The target is 5'-deoxynucleotidase.

Target sequence: MTLPYSNGVNHTPSTDPATAANIDIDDVTHFLLELDALKRVNRRSYVTKTNRLENSAEHSWHLAMACWSIAEQFEIDVNHEKLLKMALIHDLGEVDAGDTFLFANSRADAHAGEREGIARLQAERGNGIKNLSEIWEAQETGRSKEAELLRVVDRILPFLLNLNTGGKTWSDHEVTRSQVTGVLRFIKDSFPSIHQWLLKQVEYATEQGWLIDR

Starting minibinder sequence: GDEYREKEQEFYDTLREYAKKYGDDELVALLDAVANNPNATQADWKAFIDSAFDFFGAYEKEPDIDAFMDYIFKDGPGFLDEESILKAQAGN

Predicted structure:
Amino acid sequence: MTLPYSNGVNHTPSTDPATAANIDIDDVTHFLLELDALKRVNRRSYVTKTNRLENSAEHSWHLAMACWSIAEQFEIDVNHEKLLKMALIHDLGEVDAGDTFLFANSRADAHAGEREGIARLQAERGNGIKNLSEIWEAQETGRSKEAELLRVVDRILPFLLNLNTGGKTWSDHEVTRSQVTGVLRFIKDSFPSIHQWLLKQVEYATEQGWLIDR
Amino acid sequence: GDEYREKEQEFYDTLREYAKKYGDDELVALLDAVANNPNATQADWKAFIDSAFDFFGAYEKEPDIDAFMDYIFKDGPGFLDEESILKAQAGN
């Protein structure tokens, strides 16, 4: 006799998790498809050894992996679950903001669009991540070890891609040396050795003519 | 909301003071064309961002500018990150 009936043990009204929680599967799959939209948001850096732009979903995957690898290698004391969740969701607001994210009214309008996107996803039917907005705010505005590491790695990755795709993004967008060194400056506070390495690469990129020497 | 607006306004006010201190009247004018201006165009923002970074490059060895840059590139408004700069450049 197999154990499919559990010998008269009155299992809860359901061994199906969805039934026990009164969950509508149509809602579950709806939310999963909402997440799919991030794969259609293009970033401005190229995937190495390709001619295509990285999308925001694969950036989020790359960021999560990079944060995890760096945290382990550098023995940084962080909550890995928190860090990985922050990385995976940090750009989810872009599903609604997309490539139309402009400077038109300042940073405030840009953040408002992403925050509105997060708020919509938080309220979306079938969303199982009930603290999505909280996690997003923690990575966006918080000062935790996890948030600080995430910001550093999130700044490094597009630089690495641009450096390793012949500077195409920099050249195409007429990016200057000072623009790059400016956005990398804060890294010296937490990771001075990485920052020094980055500055050497900026010198190399400038010598190659990929960055305008201003 | 209110925290982002205060941070943004503090950035504009402080940058304006430094631009005036170092005689960069063009940066002052470009800043005033975008600051608190809902009608500012992509071209206005590109011109401002380009001028601001040129200013930083010209004066980054001055202790006050160096300290200001440390603050704004860490805790300042989000439009100074690399992705935002690339979006401004692409808008032209």

All structures here were modeled, and the binding outcomes are predictions drawn from them, not measurements.

The first variant, Y4E, replaced a tyrosine in the binder's helix 1 that grazed target R107, R115, E140 and T141. Predicted affinity decreased sharply, and the mutation was dropped. The complex was too uncertain to read contacts from, so either losing the ring or adding a charge could have been responsible.

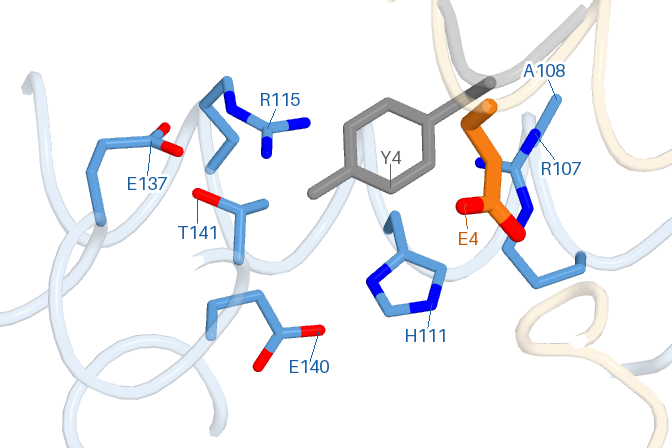
Y4E overlaid on the earlier pose, with the old side chain gray, the new one orange, and target residues including R107, R115, E140 and T141 blue. These views use one predicted model apiece and draw its polar contacts as dashes; some don't hold up in repeat predictions, and the text doesn't count them.

K87Y changed a helix 5 lysine that rested against target F101. Predicted affinity was about the same, so the starting design stayed. In a shifted pose, the tyrosine lay against target F103, while binder D50 lost its hydrogen bond to target Q179 and binder F79 left F103. The aromatic contact may have offset those losses.

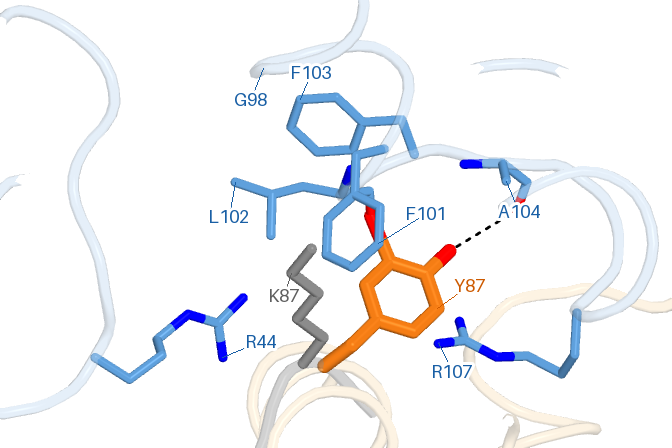
K87Y, shown with target F101, L102 and F103.

Next came P38H, at a loop proline with no consistent target contact. It left predicted affinity essentially unchanged and was not kept. The histidine found no lasting partner either, which probably explains the indifference, although binder N-to-C neighbors were not the only thing affected: binder Q89 lost contact with target H173.

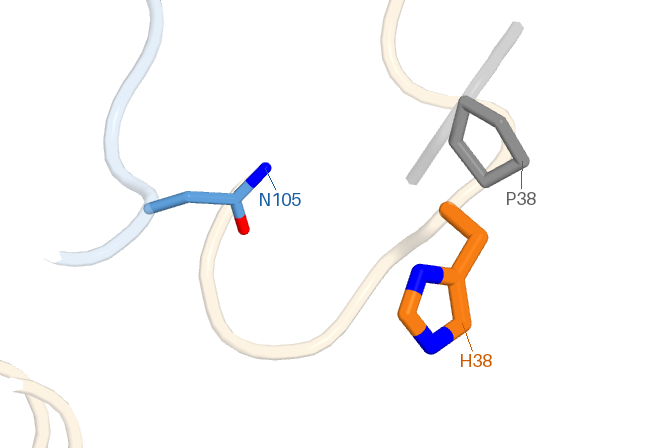
P38H, shown with target N105.

Q42E put an acid in place of a helix 3 glutamine that also lacked a regular partner. This variant was expected to bind about as well as the start, which remained the best design so far. The glutamate only brushed target F101, apparently too peripheral to matter, and binder D50 again lost its hydrogen bond.

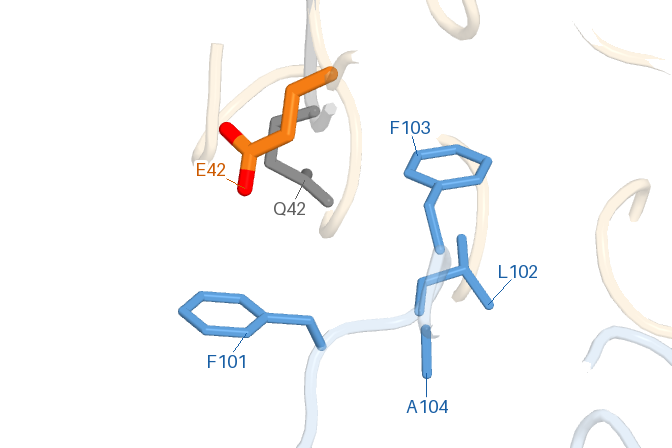
Q42E beside target residues F101 to A104.

Y4F removed just the hydroxyl from the tyrosine that skimmed target R107, R115, E140 and T141. Predicted affinity held level, and the tyrosine stayed. The phenylalanine settled against target A108, D109 and A110, while binder D50 and F79 lost their contacts with target Q179 and F103. Set beside Y4E, this suggested that an uncharged ring suited the position and the hydroxyl was dispensable.

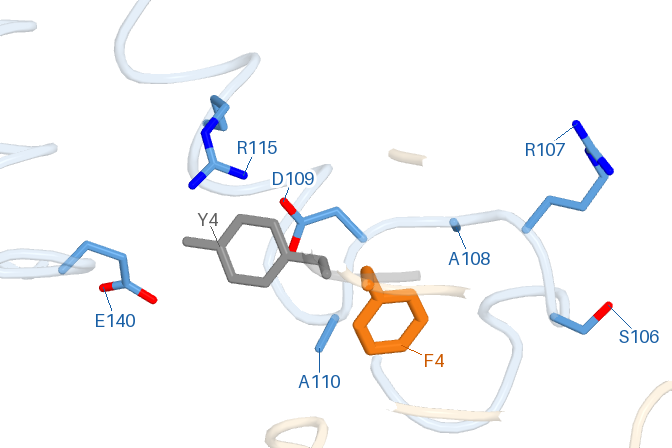
Y4F, shown with target A108, D109 and A110.

W45Y+G78A+D81L altered a helix 3 tryptophan lying against target F103 and S106, a loop glycine with no stable contact, and a loop aspartate at the fringe of target R155 and V183. The variant was expected to be a weaker binder and was set aside. None of the new residues held a contact, the pose moved, and binder D50, F79 and I85 lost interactions. Tyrosine may have covered less surface than the larger indole, but the loop mutations could also have contributed.

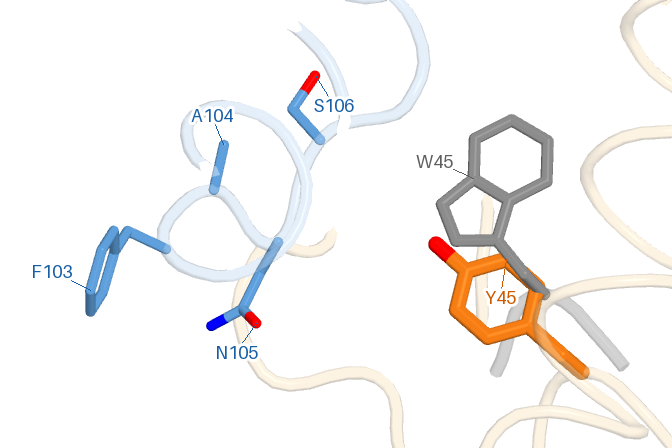
W45Y beside target residues F103 to S106.

P38T+W45E+D70Y changed the noncontacting proline, the same tryptophan, and a helix 4 aspartate that formed salt bridges with target R185 and K188. Predicted affinity was far lower, and nothing was carried forward. No reliable binding arrangement emerged. Removing both an aromatic contact and a charge partner was a plausible cause, though their effects could not be separated.

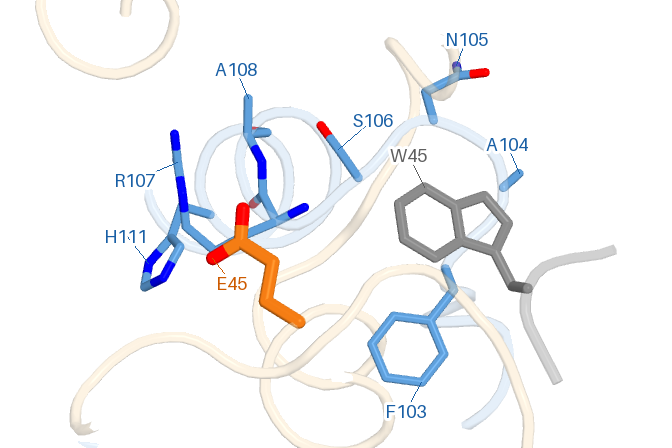
W45E overlaid on the earlier pose, with target residues including F103, S106 and R107.

E82R+S84T+I85W fell entirely in helix 5, where E82 leaned on target V183, S84 grazed target F103 and I85 sat against target Q179. The result was expected to be a much weaker binder and was discarded. It could not be placed on the target with any certainty. The charge reversal near a basic surface or the tryptophan's bulk might have been to blame.

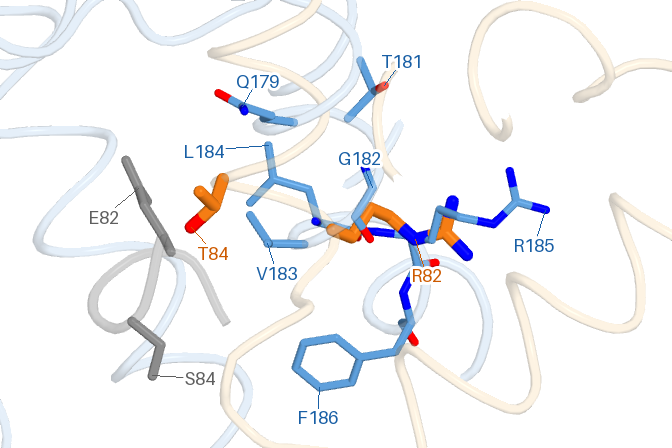
E82R+S84T overlaid on the earlier pose, with target residues including Q179, V183 and R185.

E83K reversed the charge of a helix 5 glutamate in marginal contact with target R43. There was no appreciable change in predicted affinity, and the start was retained. The lysine formed salt bridges with target D91, E94 and E114, but binder D50 and I85 both let go of target Q179. Those losses, or the cost of stripping water from charged groups, may have canceled the gain.

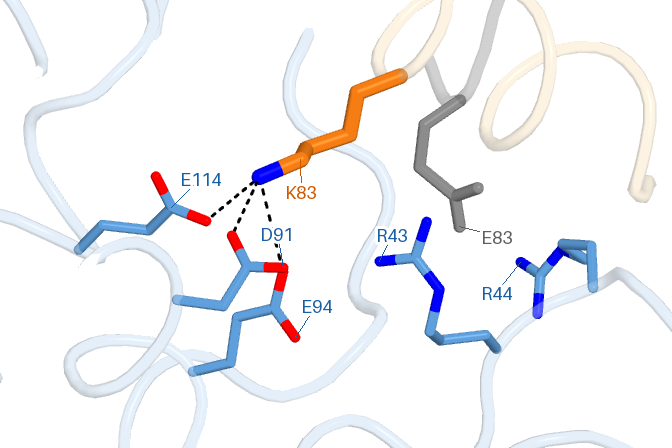
E83K, shown with target R43, D91, E94 and E114.

R5Y+G57E+Q89N spanned helices 1, 3 and 5. Binder R5 had lightly touched target R107, G57 had just reached target S178, and Q89 had rested on target H173. Predicted affinity increased greatly, making this the best design so far, and all three mutations were carried forward.

Binder E57 formed a salt bridge with target R177. N89 stayed against target H173 and hydrogen-bonded to its backbone, while Y5 only brushed target A108. Elsewhere, binder F53 traded its backbone hydrogen bond to target S178 for packing, and binder K87 gained contact with target F103 as F79 lost it. An acid facing an arginine and a shorter amide fitted to the backbone seemed the likeliest contributors, but neither was tested alone.

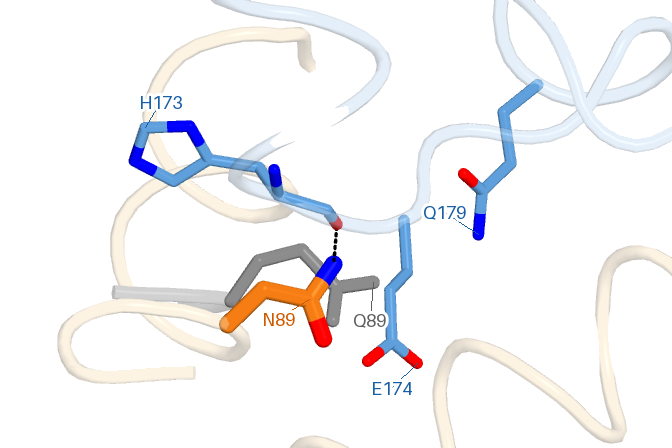
Q89N, shown with target H173, E174 and Q179.

On that background, W45Y+N89L+A90S replaced the tryptophan on target F103, the asparagine bonded to target H173, and a loop alanine that skimmed target R44 and H173. Predicted affinity decreased steeply, so none was kept.

Binder Y45 still met target F103 and hydrogen-bonded to the backbone of target N105, and S90 packed against and hydrogen-bonded to target R44. L89, however, made only glancing contact with target H173, V175 and Q179, and binder F53, I85 and K87 each lost some packing. A leucine side chain cannot hydrogen-bond, which may explain part of the decrease, though W45Y had also appeared in an earlier setback.

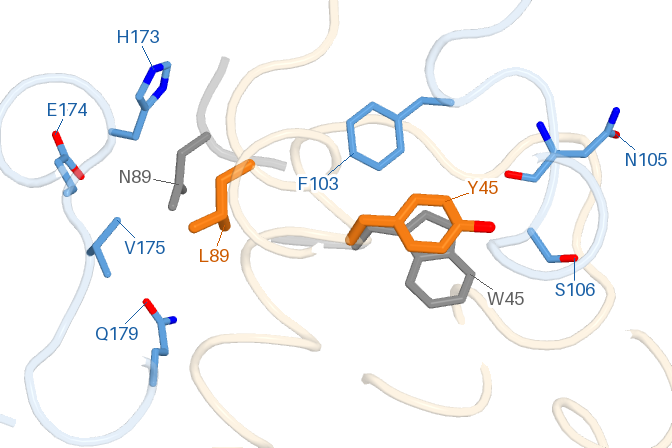
N89L+W45Y, shown with target F103, N105, H173 and Q179.

Y4E+Q42E+G78F changed the tyrosine, by now against target A108 and H111, the noncontacting glutamine, and a glycine that grazed target R107. Compared with the best design so far, predicted affinity was much lower, and the variant was dropped.

Binder E4 kept contact with target A108 and hydrogen-bonded to H111, E42 had no consistent partner, and F78 lay on target S106. The pose shifted, adding hydrogen bonds from binder G76 to target R107 and from binder E82 to target F159 and N162, while binder K87 left target F103. The extra bonds did not explain the outcome. Losing the ring at position 4 fitted the earlier Y4E result, although replacing a flexible loop glycine could also have been costly.

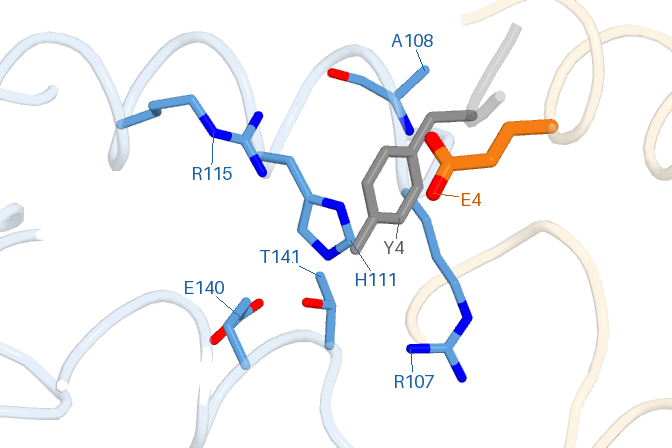
Y4E, shown with target R107, A108 and H111.

L30A trimmed a helix 2 leucine that had no persistent contact with the target. This variant was expected to be a stronger binder and became the best design so far. The alanine did not engage the target either, and binder K87 stopped packing against target D99. The contacts did not account for the gain, which might have come from a change in how the binder's helices sat together.

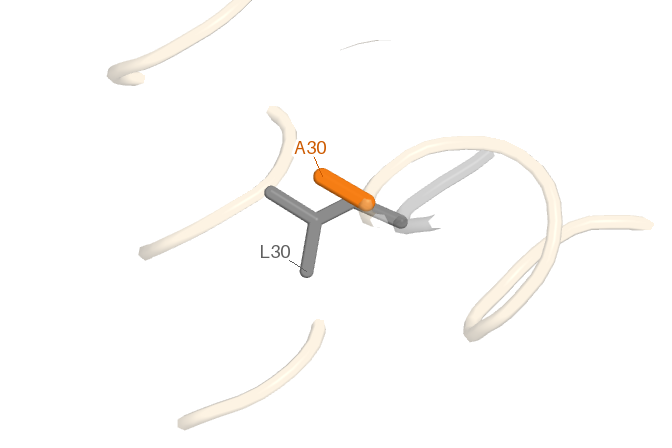
L30A, with no target residue near enough to draw.

F53L exchanged a helix 3 phenylalanine, which lay across target S178 and Q179, for a smaller hydrophobic residue. A large decrease in predicted affinity followed, and the phenylalanine stayed. The model gave no dependable pose. Since this was a lone mutation, hydrophobicity by itself appeared insufficient, and the ring's size or flat face probably supported the interface or the fold.

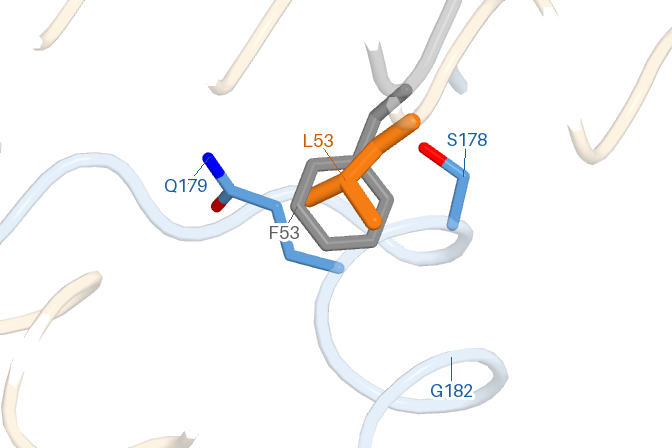
F53L, shown with target S178, Q179 and G182.

Y4R+F73Y+D75L replaced the tyrosine on target A108 and H111 along with two helix 4 residues: F73, nestled against target G182 and R185, and D75, salt-bridged to target R143. It was expected to be a far weaker binder and was rejected. Its position on the target was unresolved. Losing the ring at position 4, adding a hydroxyl to a packed site and removing a charge partner could each have played a part.

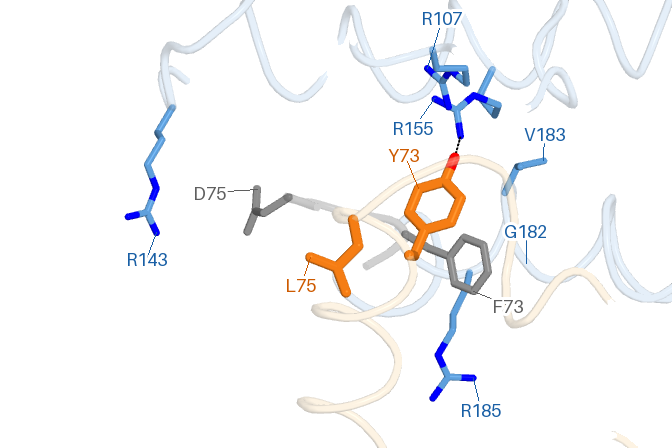
F73Y+D75L, shown with target R143, G182 and R185.

The best design overall was R5Y+L30A+G57E+Q89N, with a confidently modeled interface and much higher predicted affinity than the start.

Final sequence: GDEYYEKEQEFYDTLREYAKKYGDDELVAALDAVANNPNATQADWKAFIDSAFDFFEAYEKEPDIDAFMDYIFKDGPGFLDEESILKANAGN

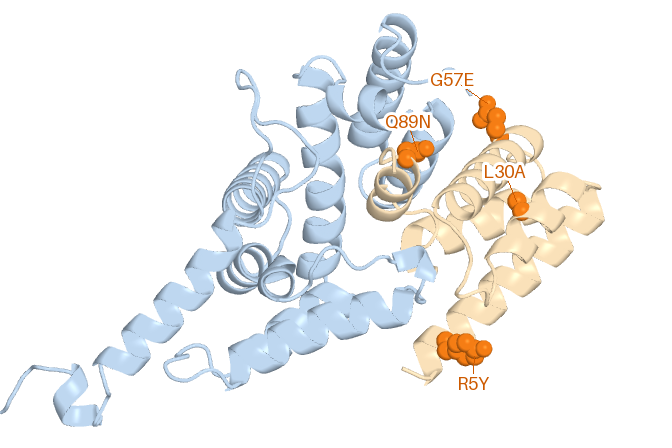
The final complex, with the target pale blue, the binder pale orange, and side chains that differ from the start as orange spheres.

Against this target, the predictions favored acidic side chains facing its basic residues. Binder D54 paired with target R214, E57 with R177, D66 with R185, D70 with R185 and K188, D75 with R143, and D81 with R107. Binder K74 and K87 supplied the opposite charge for target D189 and D99.

They also favored aromatic packing. The clearest evidence was for phenylalanine at binder position 53, against target S178 and Q179, and tyrosine or phenylalanine at position 4, near target A108. Binder W45 on target F103, F73 on target G182 and R185, and a hydrogen-bonding asparagine at position 89 beside target H173 also looked worth keeping, although these were only changed in combinations. Away from the interface, alanine was preferred to leucine at binder position 30.

The predictions argued against a charge at binder position 4, leucine at 53, and combinations that replaced W45, removed the helix 4 acids D70 or D75, or put arginine at 82 with tryptophan at 85. New salt bridges or hydrogen bonds did not by themselves guarantee higher predicted affinity, so each is best weighed against the contacts it displaces.